Interviewer: What surface does the binder cover on this target, the omega subunit of DNA-directed RNA polymerase from Campylobacterota?

The target sequence is: MRTEQITARALKQVGDDRYKLSLIVAKRAEALANGAIALVDADTSKMKFADIALLEVAEGKIGLEAIVEGK

The starting antibody Fv is: VH: QVQLVQSGAEVKKPGASVKVSCKASGYTFTNYVINWMRQAPGQGLEWMGWILPSSGRTTYADKFQGRVTFTLDTSISTAYMELSRLRSDDTAVYYCARQELYGDIPALDKWGQGTLVTVSS VL: DVVMTQSPLSLPVTLGQPASISCRSSQSLLHSKGNTNLHWYLQKPGQSPQLLIYLVSNRAWGVPDRFSGSGSGTDFTLKISRVEAEDVGVYYCMQLLGQLATFGQGTKLEIK

Predicted complex (target, then binder):
């Protein structure tokens, strides 16, 4: 799947709000950097955490509720 | 009060299967990954794998691949570990433990009390 | 697989004296973009393990400040500045590189 398609799908998950998407991805990328287990099948040793987080949003694996409740 | 309460001790014959339960309370079950470990008598801890509560996706340590199955029942906040084709060297205390899925502490912060499984002929 | 090697495996210590436990990994635990996933657990006699130190140097909730962790790459150390009777048990390091975990063999701390 091309990067453009991943980004478009991720935007749909958050109502096409670019700012909201960037905040969700940044928060999730931080958790992944701290050792959180990825919600998608990704090589965490080679992929950037922000790209993994973006894919998680695009696949519907993480939403606003998880970000608000998680710490 | 966060708790992981495991099922009671089991005695099995070689070739049988065992299923250990791990019931969670005091927290949102789906916000934590469940890991399984075991500890043979007088030996150290051995990691067996984990299960994601939201999807049921699993990872098993190579040693147990093909013999272990992790499952969940989210309606009762319970995880299960089933080990088949038991051998005498599977005699151990089996532990479940939780790991934050979304938080800052990627470590096993709460453990069950352990379940002794004895495999003897 | 990453192999975690602890030393010593047995550590008799005089009450009130310092203790040091080493943990070495067979490959670097440095992550190019993230934190080092190295944790320490204490298993007191007859109990389940409990989290002591996470991400090399952070004390878990309720852990006294006489416990400290340090290290980088392949070499990690747990220190107890003044051993107390309640510190008796087996100490384990654990790594979580990628989606796989391994434990060290354990270090049994006892009062001599």
């Amino acid at each position: 799947m091309r990067t453009e398609q991943i980004t478009a799908r991720a935007l749909k998950q958050v109502g096409d709000d670019r700012y909201k998407l960037s905040l969700i991805v940044a928060k999730r990328a931080e958790a992944l950097a701290n050792g959180a287990i990825a919600l998608v099948d990704a090589d965490t040793s080679k992929m950037k955490f922000a790209d993994i987080a973006l894919l998680e949003v695009a696949e519907g694996k993480i939403g606003l509720e998880a970000i608000v409740e998680g710490k | 009060q966060v708790q992981l309460v495991q099922s009671g001790a089991e005695v099995k014959k070689p070739g049988a299967s065992v299923k250990v339960s791990c019931k969670a309370s005091g927290y949102t079950f789906t916000n934590y990954v469940i890991n399984w470990m075991r500890q043979a008598p007088g030996q150290g801890l051995e990691w067996m794998g984990w299960i994601l509560p939201s999807s049921g996706r699993t990872t098993y340590a190579d040693k147990f691949q093909g013999r272990v199955t992790f499952t969940l029942d989210t309606s009762i906040s319970t995880a299960y570990m089933e080990l088949s084709r038991l051998r005498s060297d599977d005699t151990a205390v089996y532990y479940c433990a939780r790991q934050e899925l979304y938080g800052d502490i990627p470590a096993l912060d709460k453990w069950g009390q352990g379940t002794l499984v004895t495999v003897s002929s | 697989d990453v192999v975690m090697t602890q030393s010593p495996l047995s550590l008799p210590v005089t009450l009130g004296q310092p203790a040091s436990i080493s943990c070495r990994s067979s490959q670097s635990l440095l992550h190019s973009k993230g934190n080092t996933n190295l944790h320490w657990y204490l298993q007191k006699p007859g109990q389940s393990p409990q989290l002591l130190i996470y991400l090399v140097s952070n004390r878990a909730w309720g852990v006294p400040d006489r416990f400290s962790g340090s290290g980088s790459g392949t070499d990690f150390t747990l220190k107890i500045s003044r051993v107390e009777a309640e510190d008796v048990g087996v100490y384990y390091c654990m790594q979580l590189l990628g989606q796989l975990a391994t434990f060290g063999q354990g270090t049994k701390l006892e009062i001599k």

Designer: It covers the end of a helix, the largely nonpolar loop after it, and parts of other helices. The structures and binding outcomes here are all computed predictions, with nothing measured. HC and LC mark the binder's heavy and light chains, each numbered sequentially.

Interviewer: What happens with LC glycine 34 to arginine, in CDR-L1?

Designer: It scores about level with the start, so glycine stays. Neither version has a reliably placed complex, which leaves it unclear whether the added positive charge finds a partner.

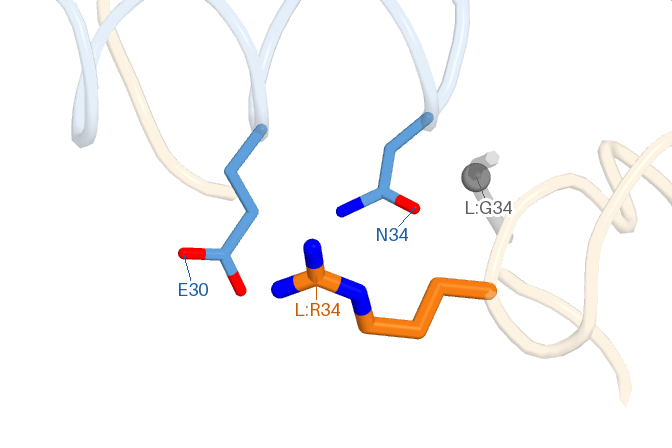
LC glycine 34 to arginine near target Glu30 and Asn34, with the old binder overlaid on the new pose, the old residue gray, the new orange and the target blue. Only one of the repeated predictions is pictured each time, with dashes for its possible hydrogen bonds; the discussion ignores those that don't recur across predictions.

Interviewer: And HC proline 106 to serine in CDR-H3, together with LC leucine 96 to valine in CDR-L3?

Designer: The pair comes out behind the start in the prediction. The binding arrangement remains uncertain, and this candidate alone cannot separate the two changes.

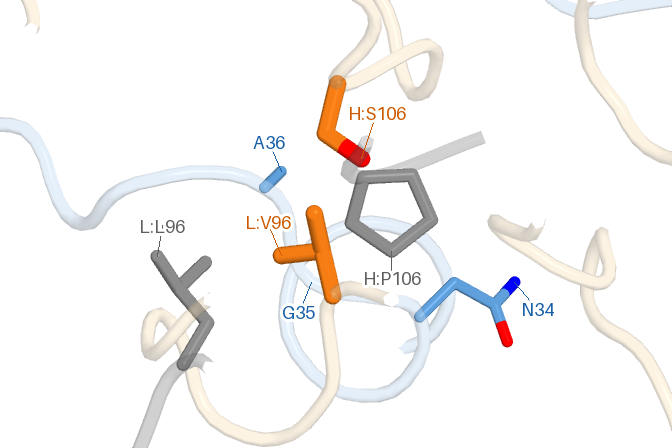
HC proline 106 to serine and LC leucine 96 to valine, with target Asn34, Gly35 and Ala36.

Interviewer: What about LC leucine 96 to valine alone?

Designer: Predicted affinity increases, making this the best design so far. The complex now has a definite arrangement, yet LC Val96 makes no consistent target contact. The shorter side chain may help indirectly, by shaping its loop. This also points to serine as the liability in the previous pair.

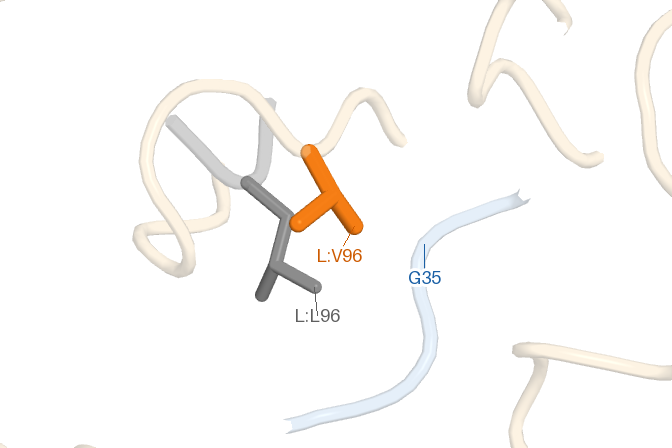
LC leucine 96 to valine, with target Gly35.

Interviewer: Keeping that valine, how does HC proline 106 to glutamine fare?

Designer: It scores far below the best design so far. HC Pro106 rests against target Asn34 and Gly35, where the helix ends, and with glutamine the binder has no dependable placement. Proline restricts the backbone, and this version of CDR-H3 may need that restraint.

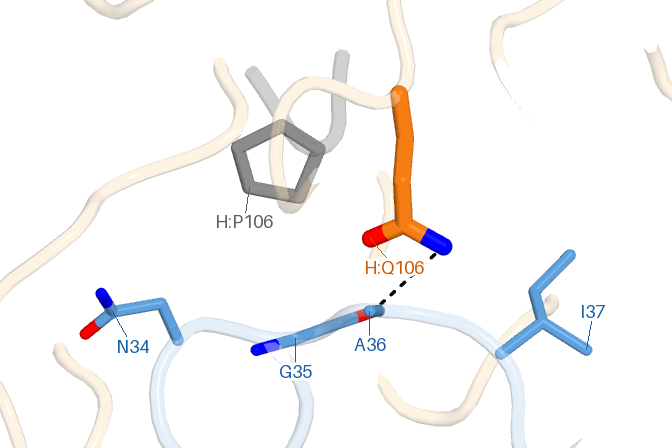
HC proline 106 to glutamine, beside target Asn34 through Ile37.

Interviewer: What does HC glutamate 100 to methionine do, in the same loop?

Designer: It is predicted to destabilize the complex greatly. HC Glu100 has no regular partner on the target, yet replacing its charge with a nonpolar chain leaves the docking uncertain. The contacts do not explain the loss.

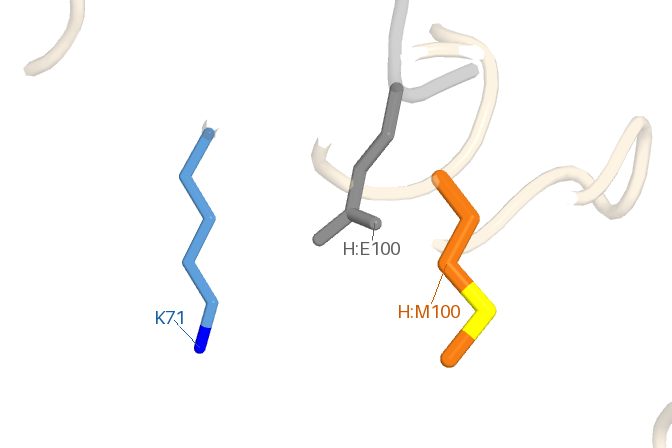
HC glutamate 100 to methionine, overlaid on the earlier pose, with target Lys71.

Interviewer: And next door, HC leucine 101 to phenylalanine?

Designer: Predicted affinity decreases sharply. HC Leu101 makes a backbone hydrogen bond to target Arg28 and touches target Leu39. The phenylalanine candidate has no reliable arrangement, perhaps because a broad, rigid ring cannot fit while the backbone stays close enough for that bond.

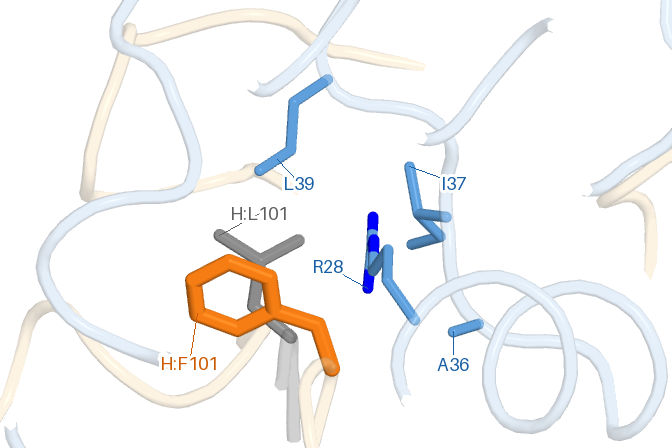
HC leucine 101 to phenylalanine, with target Arg28, Ile37 and Leu39.

Interviewer: Suppose HC proline 106 to glutamine comes with LC lysine 33 to asparagine, in CDR-L1?

Designer: That candidate comes out far behind in the prediction. It replaces both the proline against target Asn34 and Gly35 and the lysine against target Phe49, and no clear binding geometry remains. Glutamine alone already costs a lot here, so this says little about asparagine.

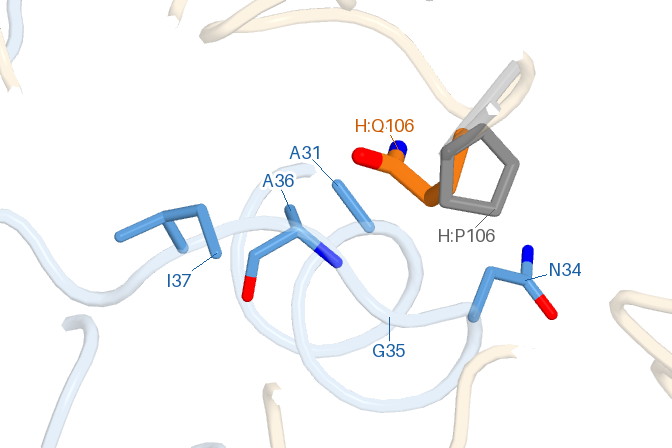
HC proline 106 to glutamine, with target Ala31 and Asn34 through Ile37.

Interviewer: How about pairing HC aspartate 104 to isoleucine, in CDR-H3, with LC lysine 33 to asparagine?

Designer: It scores below the best design so far. HC Asp104 has no persistent contact to lose, whereas LC Lys33 lies against target Phe49. The new complex is too uncertain to read, so neither change can be assigned the loss.

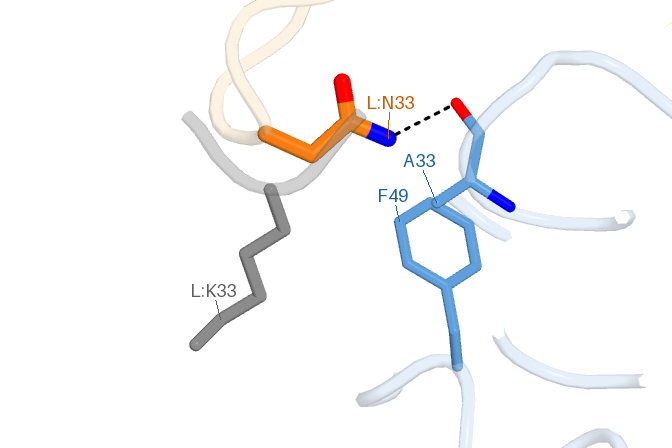
LC lysine 33 to asparagine, with target Ala33 and Phe49.

Interviewer: What comes of LC glutamine 99 to phenylalanine, in CDR-L3?

Designer: The change is predicted to destabilize the complex strongly. LC Gln99 leans on target Ile37 and hydrogen bonds to the backbone of target Ala38. Phenylalanine offers nonpolar surface, but its ring cannot supply that bond, which may be why the binder loses its defined position.

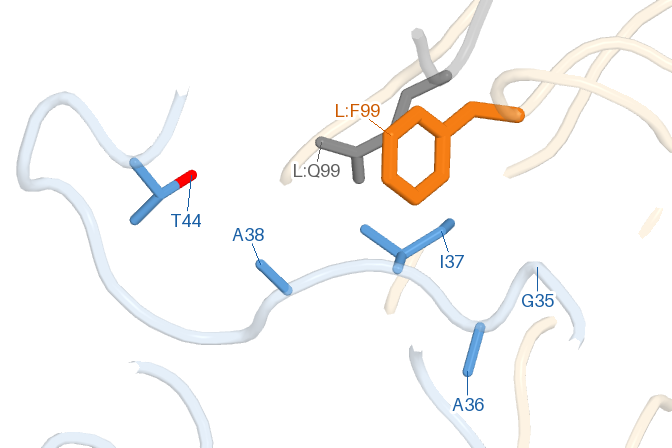
LC glutamine 99 to phenylalanine, with target Ile37, Ala38 and Thr44.

Interviewer: And HC leucine 101 to valine combined with HC aspartate 104 to isoleucine?

Designer: Together they come out ahead in the prediction, and both enter the best design so far. HC Val101 retains the backbone bond to target Arg28 and the contact with Leu39. HC Ile104 now meets target Glu30, and its backbone hydrogen bonds to target Asn34, although LC Gln99 loses its bond to target Ala38. Removing a negative charge near a glutamate plausibly helps, but neither change is isolated, so the credit belongs to the pair.

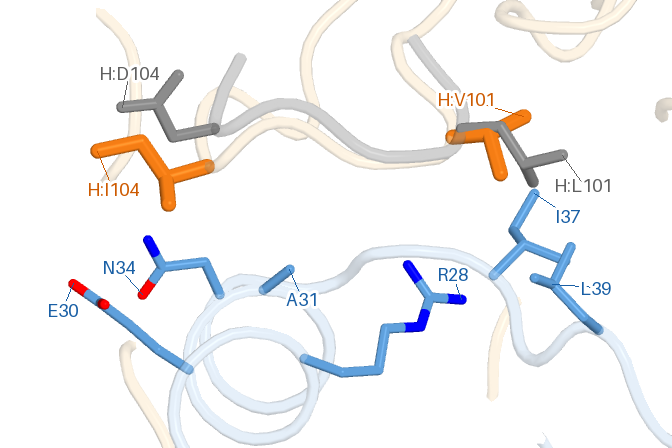
HC leucine 101 to valine and HC aspartate 104 to isoleucine, with target Arg28, Glu30, Asn34 and Leu39.

Interviewer: On that design, what does LC lysine 33 to asparagine do by itself?

Designer: Predicted affinity decreases, so lysine stays. Both residues touch target Phe49, so the contacts alone do not explain it. Lysine's long run of methylene groups may cover the aromatic ring better than a short, polar amide.

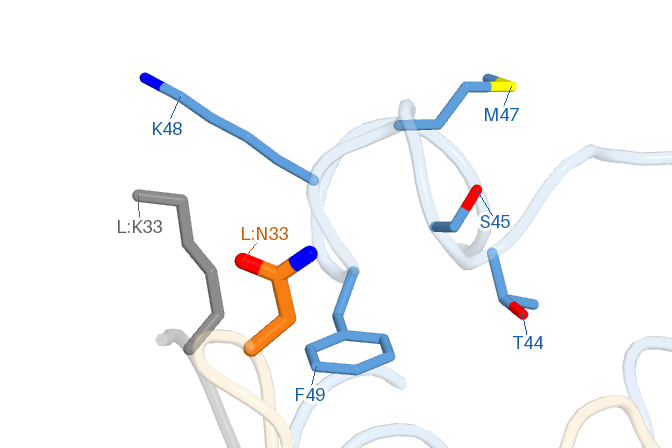
LC lysine 33 to asparagine, with target Met47, Lys48 and Phe49.

Interviewer: What about HC proline 106 to glutamine in this background?

Designer: It is predicted to stabilize the complex greatly, and it becomes the best design so far. HC Gln106 keeps the contacts with target Asn34 and Gly35 and extends to Ala36. LC Gln99 regains its bond to the target's Ala38 backbone, while HC Val101 loses touch with target Leu39.

The same change scores far lower without HC Val101 and Ile104, so its value depends on that pair. Their hold on the target may make proline's restraint unnecessary, letting the longer side chain pay off.

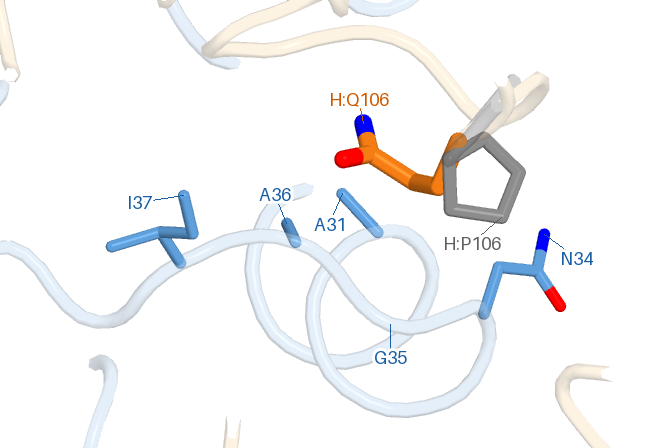
HC proline 106 to glutamine, with target Asn34, Gly35 and Ala36.

Interviewer: With glutamine carried forward, how does LC glycine 98 to asparagine fare?

Designer: It scores far below the best design so far. LC Gly98 has no lasting target contact, but the asparagine candidate cannot be placed reliably. CDR-L3 may need glycine's small size or unusual backbone angles to position the neighboring LC Gln99.

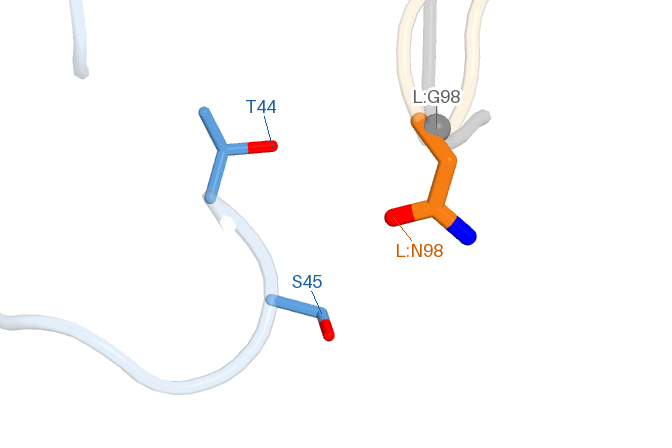
LC glycine 98 to asparagine, overlaid on the earlier pose, with target Thr44 and Ser45.

Interviewer: And LC lysine 33 to asparagine, now alongside HC Gln106?

Designer: Predicted affinity decreases steeply. Lysine still sits against target Phe49, and this time asparagine leaves the whole arrangement in doubt. That again suggests the longer chain suits this ring.

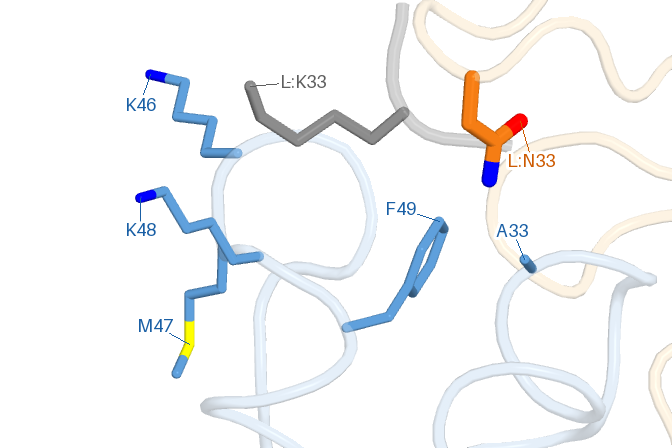
LC lysine 33 to asparagine, overlaid on the earlier pose, with target Ala33, Lys48 and Phe49.

Interviewer: What happens with HC tyrosine 102 to phenylalanine, in CDR-H3?

Designer: It comes out far behind in the prediction. HC Tyr102 nestles against target Ile62, Glu65 and Glu69, and without its hydroxyl no trustworthy placement emerges. A polar tip may suit this partly acidic patch, though no specific hydrogen bond accounts for the loss.

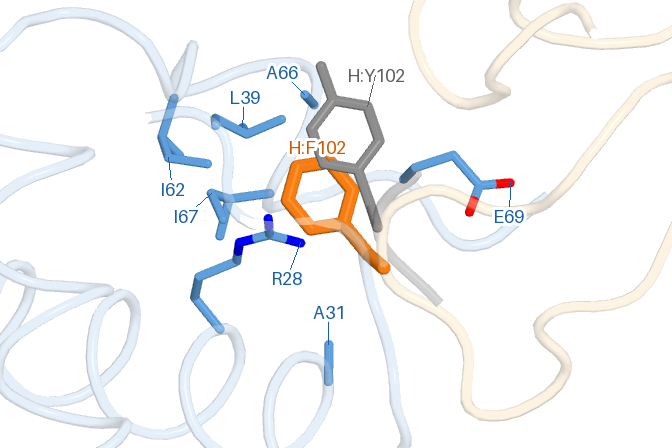
HC tyrosine 102 to phenylalanine, with target Arg28, Ile62, Ala66 and Glu69.

Interviewer: How about HC glutamine 106 to tryptophan?

Designer: Tryptophan is predicted to destabilize the complex severely. Glutamine's fit along target Asn34, Gly35 and Ala36 gives way to an unresolved interface. A bulky double ring is probably hard to accommodate where a slender, flexible side chain fits.

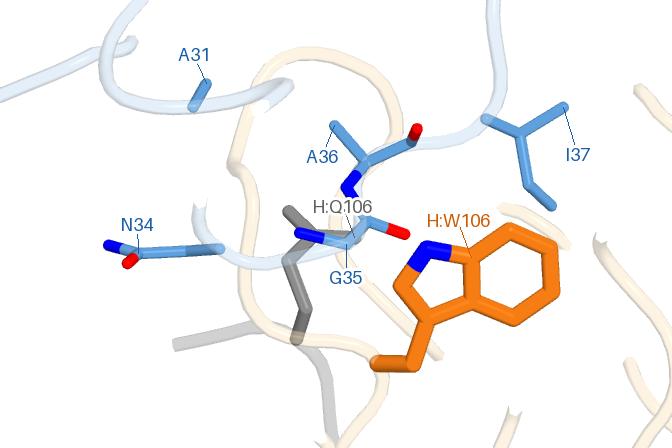
HC glutamine 106 to tryptophan, overlaid on the earlier pose, with target Asn34 through Ile37.

Interviewer: And HC asparagine 31 to tyrosine, in CDR-H1?

Designer: That scores far below the best design so far. Like asparagine, tyrosine touches and hydrogen bonds to target Glu69, and it also reaches Gly70. However, HC Tyr102 trades its contacts with target Glu65 and Glu69 for Ala66. The larger residue seems to gain contact at the expense of a more valuable neighbor.

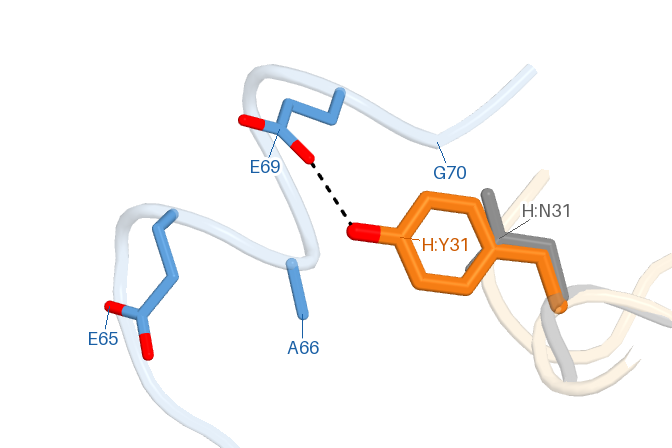
HC asparagine 31 to tyrosine, with target Glu65, Ala66, Glu69 and Gly70.

Interviewer: What does LC asparagine 35 to valine do, in CDR-L1?

Designer: It brings a large decrease in predicted affinity. LC Asn35 has a backbone-to-backbone hydrogen bond with target Ala33 and also hydrogen bonds to target Asn34. With valine the binding geometry is uncertain, plausibly because its side chain cannot replace the amide's bonding.

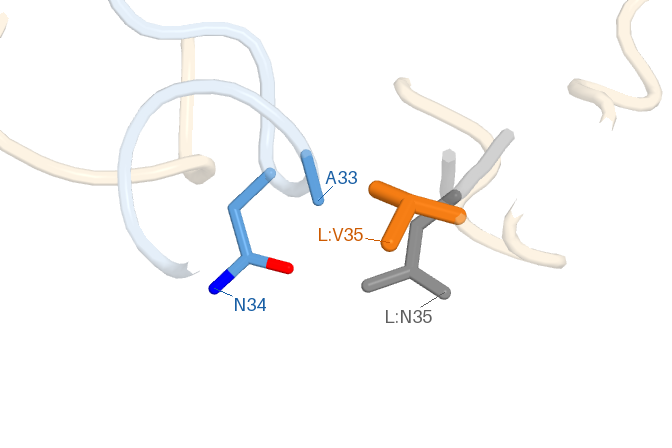
LC asparagine 35 to valine, overlaid on the earlier pose, with target Ala33 and Asn34.

Interviewer: Which design is best overall?

Designer: The one combining LC leucine 96 to valine, HC leucine 101 to valine, HC aspartate 104 to isoleucine and HC proline 106 to glutamine. It scores far above the start, with a confidently predicted interface.

Its sequence is: VH: QVQLVQSGAEVKKPGASVKVSCKASGYTFTNYVINWMRQAPGQGLEWMGWILPSSGRTTYADKFQGRVTFTLDTSISTAYMELSRLRSDDTAVYYCARQEVYGIIQALDKWGQGTLVTVSS VL: DVVMTQSPLSLPVTLGQPASISCRSSQSLLHSKGNTNLHWYLQKPGQSPQLLIYLVSNRAWGVPDRFSGSGSGTDFTLKISRVEAEDVGVYYCMQVLGQLATFGQGTKLEIK

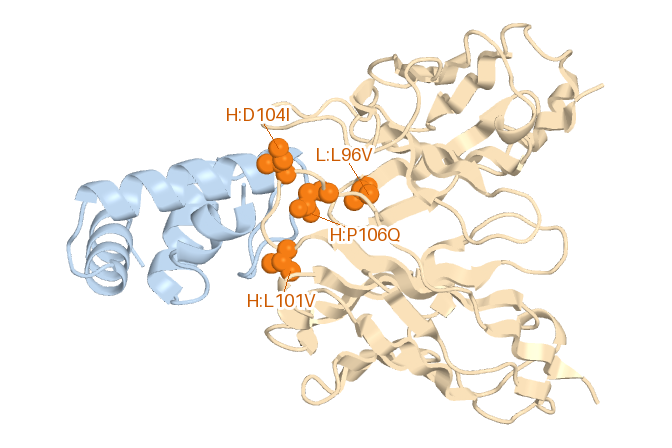
The whole final complex, with the target pale blue, the binder pale orange and side chains that differ from the start as orange spheres.

Interviewer: So what does this target want from a binder?

Designer: The predictions favor a close fit around the target's helix end at Asn34 and the following loop. In CDR-H3, that means branched nonpolar HC Val101 and Ile104, whose backbones bond to target Arg28 and Asn34, and glutamine at HC 106 once that pair is present. They favor hydrogen-bonding amides at LC Asn35 and Gln99, a long side chain at LC Lys33 against target Phe49, and HC Tyr102 with the small HC Asn31 near target Glu69.

HC Val33, Trp50 and Leu52 cover target Ile37 and Leu39, HC Arg57 bonds to the target's Ala38 backbone, and LC His31 and Leu55 touch target Phe49 and Asn34 respectively, though no candidate tests these positions. Away from steady contact, the predictions prefer LC Val96, LC Gly98 and HC Glu100.

They disfavor aromatic replacements at HC 31, HC 101, HC 106 and LC 99, and removal of the polar groups of HC Tyr102 or LC Asn35. What they favor is moderate side-chain size and preserved hydrogen bonds, with each change judged alongside its loop neighbors.